The target was an RNase III domain-containing protein from Pyricularia.

Target sequence: MSQAIEGIQTKIGHTFGNQRLCDEALTAAGVTLRMSATSQVHHLDGNAALALIGDGILQIGVGLRSRGLGESKGEASDRLKNIVSNKNLASIFDTAQLGPHVIGNPSQWGAISAKTKATVVEALLGAVYVDAGIEAAFAVMRHLQIE

Starting binder sequence: SDQEKFEAAIRVMKARYEVLSEVLDPEEAADYLRKFYRRMRRRFPPPEQLREAERVFKATEAALAELAAEEAS

All structures here, and the binding outcomes drawn from them, were computed rather than measured.

With E22N, the first mutation in the binder, the predicted hold on the target was essentially unchanged. E22, on helix 1, had formed a salt bridge with target R67, which the shorter, neutral asparagine only grazed. Binder V23 also lost its contact with target A76. The salt bridge therefore seemed dispensable, and the starting design remained the baseline.

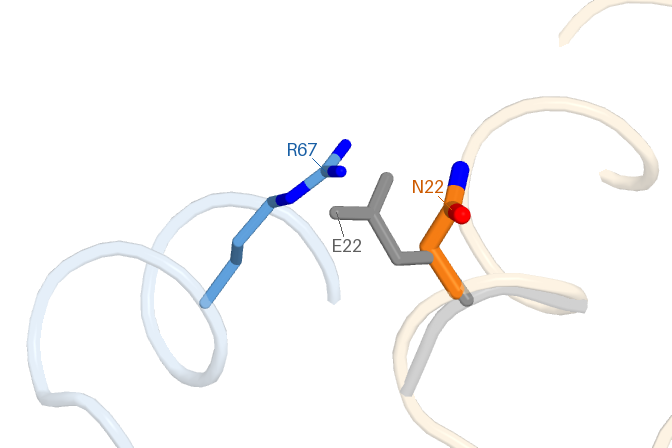
E22N beside target R67, with the old side chain in gray, the new one in orange and the target in blue. Each close-up shows one of several predicted models, with close polar atoms joined by dashes; the discussion ignores those that don't recur across predictions.

R16M was predicted to stabilize the complex. The helix 1 arginine had lain against target G56 and I60 and hydrogen-bonded to Q59. Methionine gave up that bond but kept the packing, and binder F36 now reached target G56 too. A flexible, uncharged side chain probably suited this nonpolar patch better than a charged one. This mutant became the baseline.

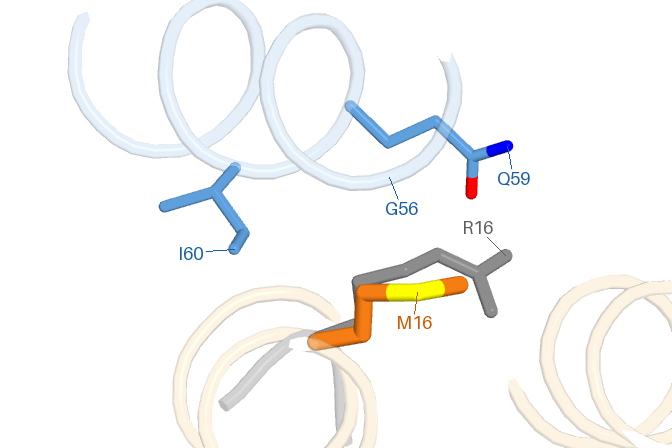
R16M with target G56, Q59 and I60.

For Y32R, computed binding showed no real change. On helix 2, the tyrosine had rested against target Q59 and L80. Arginine still reached L80 and hydrogen-bonded to Q59, while binder F44 came away from target A49. It looked like an even trade and was not kept.

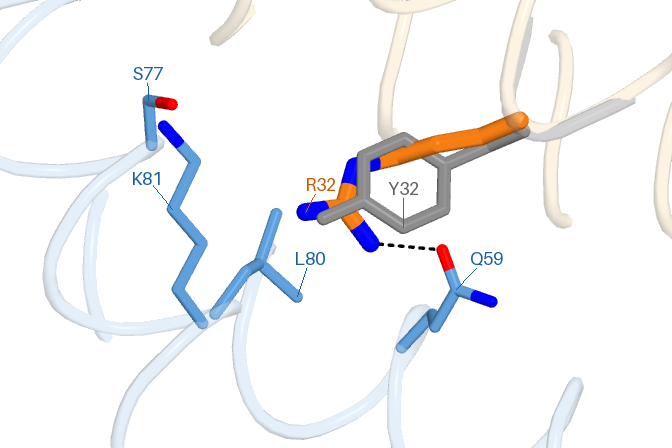
Y32R among target Q59, S77, L80 and K81.

With E22Q/Y32M/R39Q/R43K, the modelled grip stayed about the same. Binder Q22 hydrogen-bonded to target R67 in place of the salt bridge, and M32 preserved the tyrosine's contacts. Further along helix 2, Q39 and K43 stayed against target L52 and A48, respectively, but lost the salt bridges to D55 and D45. These charge pairs apparently mattered little while the packing survived. The baseline stood.

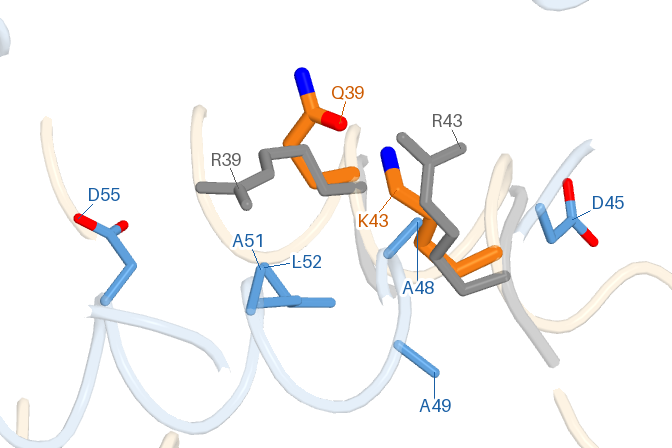
R43K and R39Q near target D45, A48, L52 and D55.

E4F/V19Q/L24M/R39I greatly destabilized the predicted complex and was discarded. On helix 1, V19 had fitted against target I60, G63 and L64; glutamine lost G63 and brought a polar amide into that hydrophobic patch. In the following loop, M24 lost the leucine's packing against target A76 and S77. Binder I39 gave up the salt bridge to target D55, while F4 made fuller contact with target V130. I suspected V19Q most, though it was never tested alone.

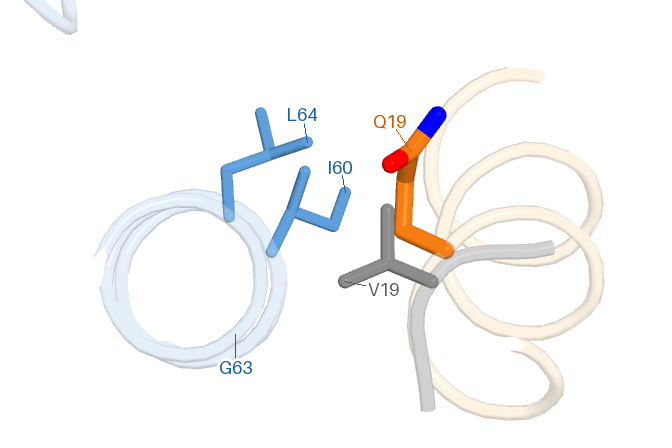
V19Q against target I60, G63 and L64.

R11I/V12I/A15I/R43H made no appreciable difference to predicted binding. On helix 1, I12 added target I60 to the valine's contacts with G56, I57 and Y129, and binder I15 met I60 as alanine had. Meanwhile, I11 lost the hydrogen bond to target Y129, and H43 the salt bridge to target D45. Gains and losses may have cancelled, and none of these mutations was retained.

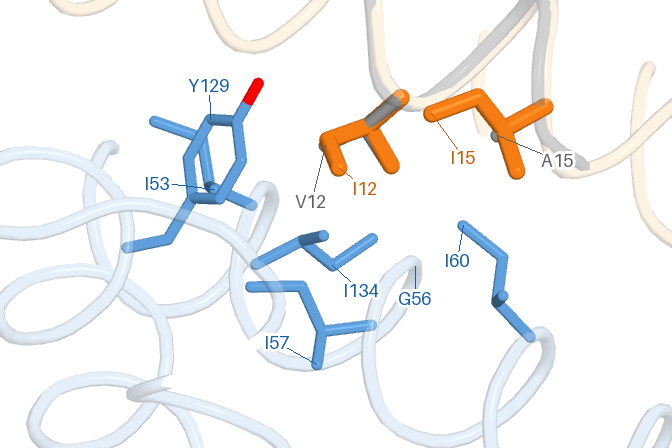
V12I and A15I with target G56, I57, I60 and Y129.

With A15I/L24H, the binder was expected to hold about as well as before, so the baseline stayed. Binder I15 reached target I134 as well as I60. In the loop, H24 lay against target A76 and L80 instead of A76 and S77, and binder Y32 slipped off target Q59. Position 24 seemed able to accept a ring that still packed.

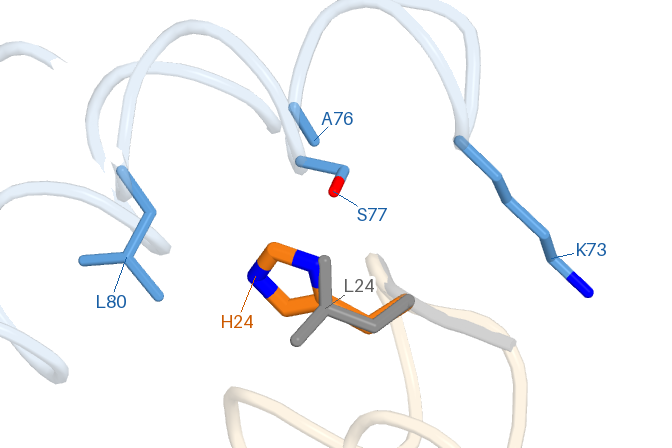
L24H near target K73, A76, S77 and L80.

D2R/Y32R/M40I/R43L stabilized the modelled complex and became the baseline. On helix 2, L43 surrendered the salt bridge to target D45 but covered L52 as well as A48, while binder I40 drew back from L52 and F44 left target A49. R32 again hydrogen-bonded to target Q59, and R2 had no consistent partner. Since Y32R alone had been neutral, the leucine's hydrophobic packing was a plausible contributor, but no mutant isolated it.

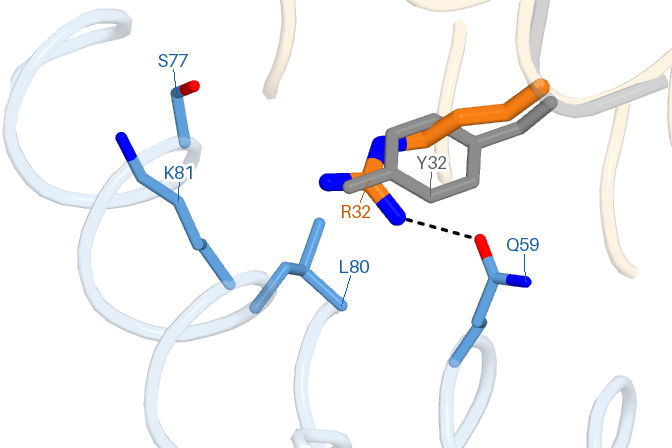
Y32R with target Q59, S77, L80 and K81.

For P26Y/R39H, predicted affinity hardly moved. Near the start of helix 2, P26 had only brushed target K73, and tyrosine found no lasting contact. Binder H39 stayed against target L52 without the salt bridge to D55, again suggesting that this charge pair was optional. Neither mutation was carried forward.

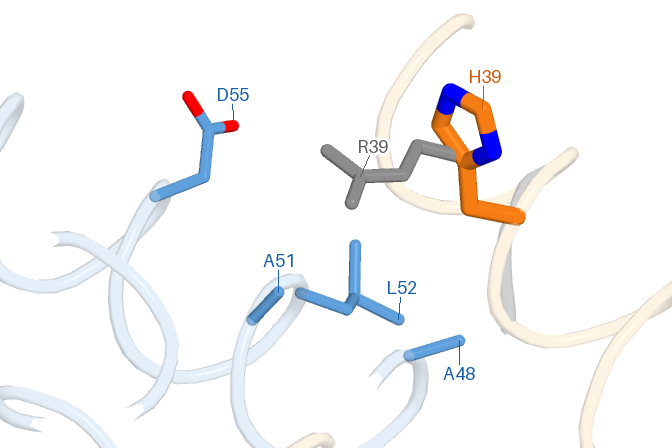
R39H beside target A48, A51, L52 and D55.

With R11K/L43I, the computed hold was much the same, and the baseline was kept. Lysine preserved the charge at binder position 11 but not the hydrogen bond to target Y129. Binder I43 added target A49 to its contacts with A48 and L52, so either branched hydrophobic residue appeared to serve there.

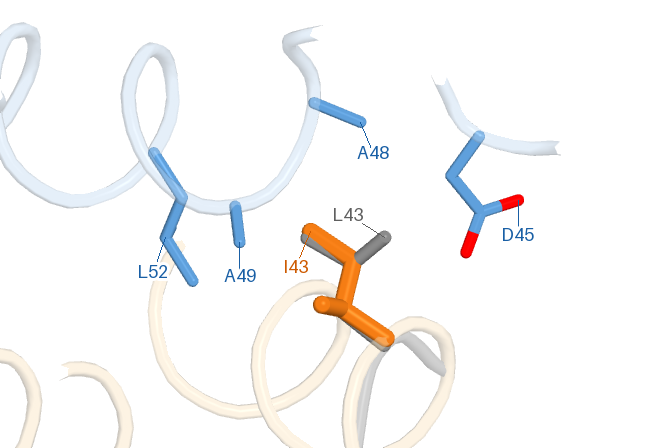
L43I among target D45, A48, A49 and L52.

V12R/E22P/L24F/E71D was predicted to destabilize the complex and was dropped. Binder R12 hydrogen-bonded to target Y129 and reached I60, but abandoned the valine's seat on G56 and I57. P22 and, on helix 3, D71 lost the salt bridges to target R67 and K73, respectively, whereas F24 kept the leucine's contacts. Binder L20 gained target Q59, and V23 lost target A76. A charge in a hydrophobic site and a proline within helix 1 were both plausible causes.

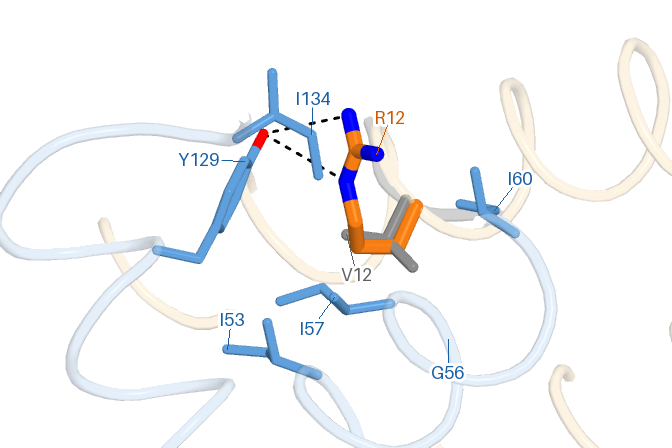
V12R with target G56, I57, I60 and Y129.

R11E/M16Q/A30L/R32Y brought no clear shift in computed binding and was not adopted. Binder E11 lost the hydrogen bond to target Y129, L30 stayed off the interface, and Y32 resumed its original packing. Q16 exchanged the methionine's contacts with target G56 and I60 for a hydrogen bond to Q59. This hinted that removing the arginine had mattered more at position 16 than adding methionine, though the other mutations clouded the comparison.

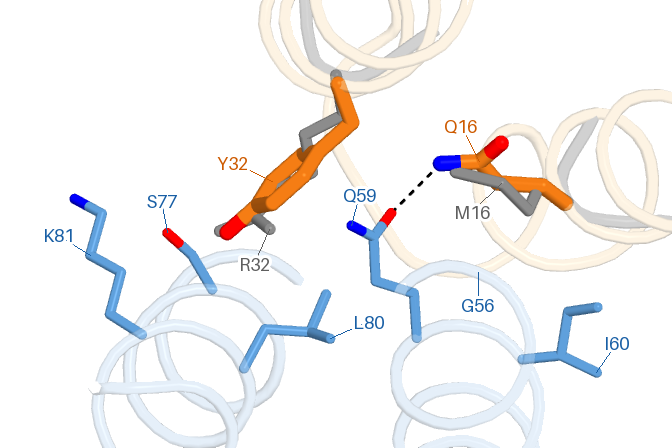
R32Y and M16Q near target G56, Q59, I60 and L80.

With A9F/R11V, the predicted hold loosened, and the baseline stood. On helix 1, A9 had only skimmed target L52 and I53, whereas phenylalanine pressed against both and A49. Binder I40 and L43 also gained contacts, while V11 lost the hydrogen bond to target Y129. Other mutants had shed that bond harmlessly, so the ring may have been too bulky or valine a poor helix former. The contacts alone did not explain the decline.

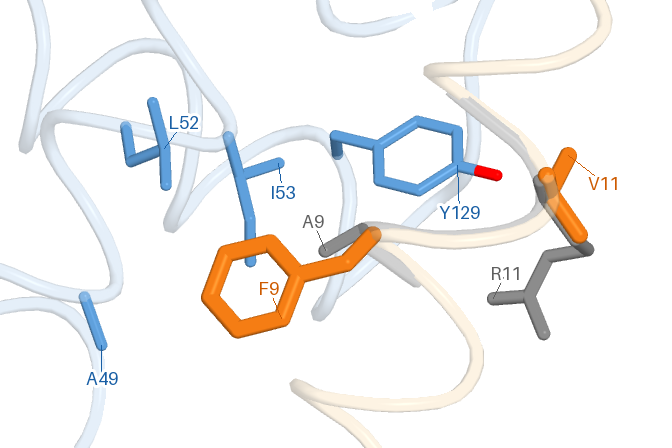
A9F and R11V with target A49, L52, I53 and Y129.

R11E/P46R stabilized the computed complex and was carried forward as the baseline. Binder E11 scarcely reached target Y129, losing the hydrogen bond, and loop position 46 made no regular target contact before or after. These contacts offered no explanation, and R11E had already appeared in a neutral combination. Longer-range electrostatics or a change in the loop might have contributed.

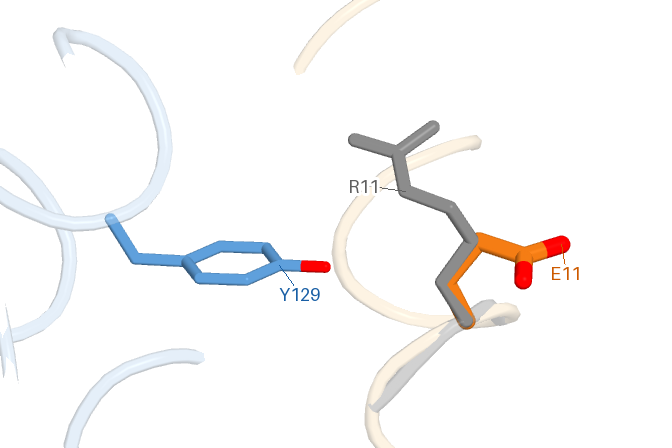
R11E beside target Y129.

For R2N/A9M, the expected change in binding was negligible. In this baseline, binder R2 on helix 1 formed a salt bridge with target D45, which asparagine lost. M9 settled against target A49, L52 and I53, while binder D25 gained a salt bridge to target K73 and A8 lost contact with target I53. Filling the space at position 9 again brought no evident benefit, and the mutant was set aside.

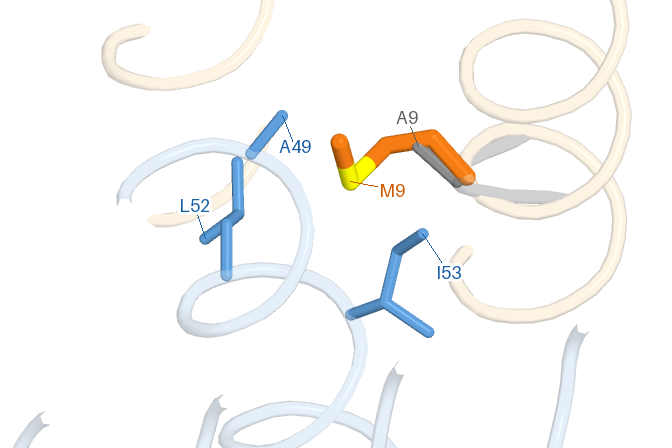
A9M against target A49, L52 and I53.

With A15L, the modelled grip neither tightened nor loosened appreciably. Leucine lay against target I60 just as alanine had, with no new partner. This helix 1 position seemed to have room for a larger side chain without needing one, and alanine stayed.

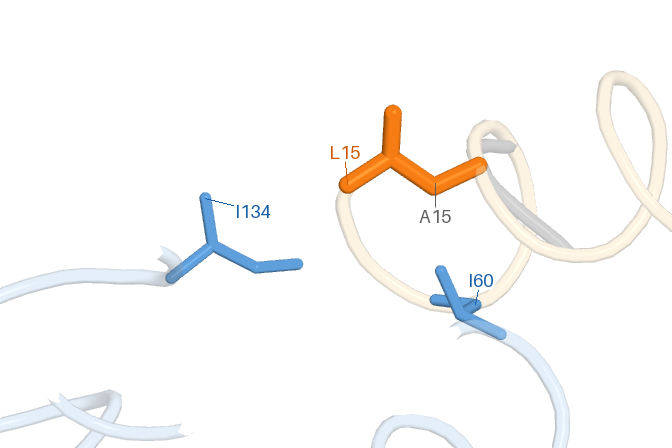
A15L with target I60 and I134.

L43V left the predicted stability of the complex about where it was. The smaller valine touched target A49 along with A48 and L52, and binder I40 and F44 both closed in on target L52. As with isoleucine here, additional contacts did not amount to an advantage, so leucine was retained.

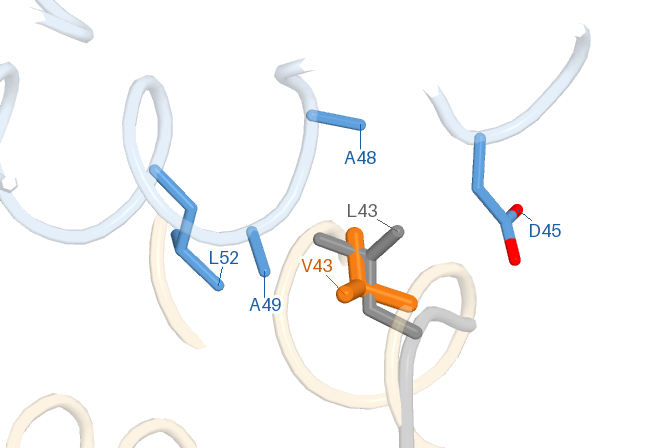
L43V among target D45, A48, A49 and L52.

V23A/L24R caused a large drop in predicted binding and was rejected. At the end of helix 1, V23 had packed against target R67 and A76, while binder L24 covered target A76, S77 and L80. The binder now sat in a different pose, with A23 making a backbone hydrogen bond to target R67 and R24 only grazing that residue. Shrinking one hydrophobic side chain and charging its neighbour probably removed an anchor, though their effects could not be separated.

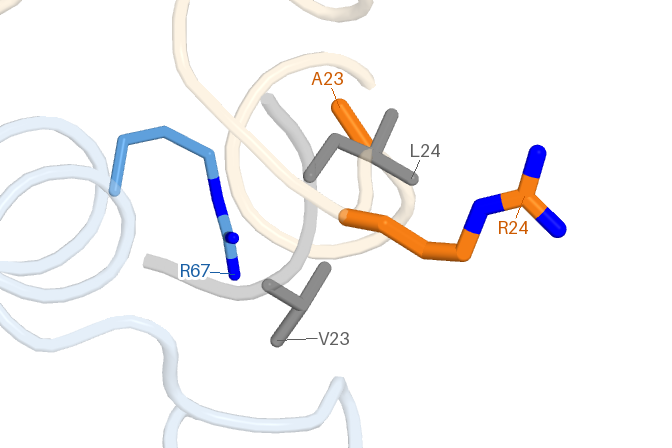
L24R and V23A near target R67, with the old binder superimposed on the new pose.

With A15E/L24M/R32F/I40M, the computed hold was effectively unchanged, and the baseline stayed. Binder E15 still lay against target I60, while M24 kept only target S77. On helix 2, F32 traded its hydrogen bond for packing across target Q59, L80 and K81, M40 regained target L52, and E28 formed a salt bridge with target K81. These gains may have offset the thinner contact in the loop.

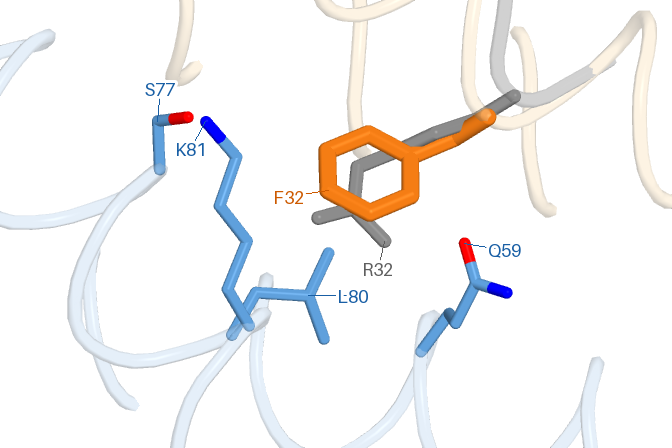
R32F with target Q59, S77, L80 and K81.

The best design overall was the baseline established by R11E/P46R. It carried D2R/R11E/R16M/Y32R/M40I/R43L/P46R, had a confidently modelled interface, and was predicted to bind far better than the starting design.

Final binder sequence: SRQEKFEAAIEVMKAMYEVLSEVLDPEEAADRLRKFYRRIRRLFPRPEQLREAERVFKATEAALAELAAEEAS

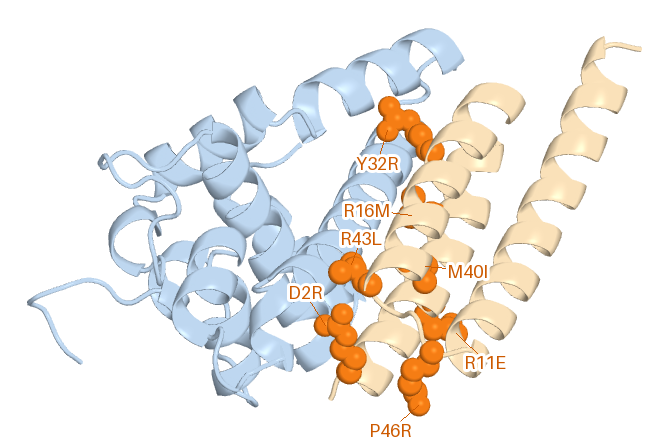
The whole final complex, with the target in pale blue, the binder in pale orange and side chains that differ from the start as orange spheres.

Taken together, the predictions favored a nonpolar stripe along binder helix 1, with A8, V12, M16 and V19 covering target I53, G56, I57, I60, G63, L64 and Y129. Methionine in place of arginine at position 16 was the only gain traced to a single mutation. Binder V23 and L24 extended the stripe onto target A76, S77 and L80, and position 24 tolerated several uncharged side chains in combination with other mutations. On helix 2, leucine, isoleucine or valine at position 43 suited target A48 and L52, while position 32 accepted long or aromatic residues that reached target Q59 and L80. Binder K5, paired with target E24, and binder F36, against target L52 and G56, also belonged to the interface but, like A8 and E28, were never varied.

The predictions were forgiving at binder position 15 and about the polar contacts at positions 11, 22 and 39, and extra contacts alone were no guarantee of improvement. What they appeared to disfavor, always judging from combined mutations, was a charged or polar residue at 12 or 19, a proline within helix 1, possibly a bulky ring at 9, and especially the loss of hydrophobic packing at 23 and 24 together.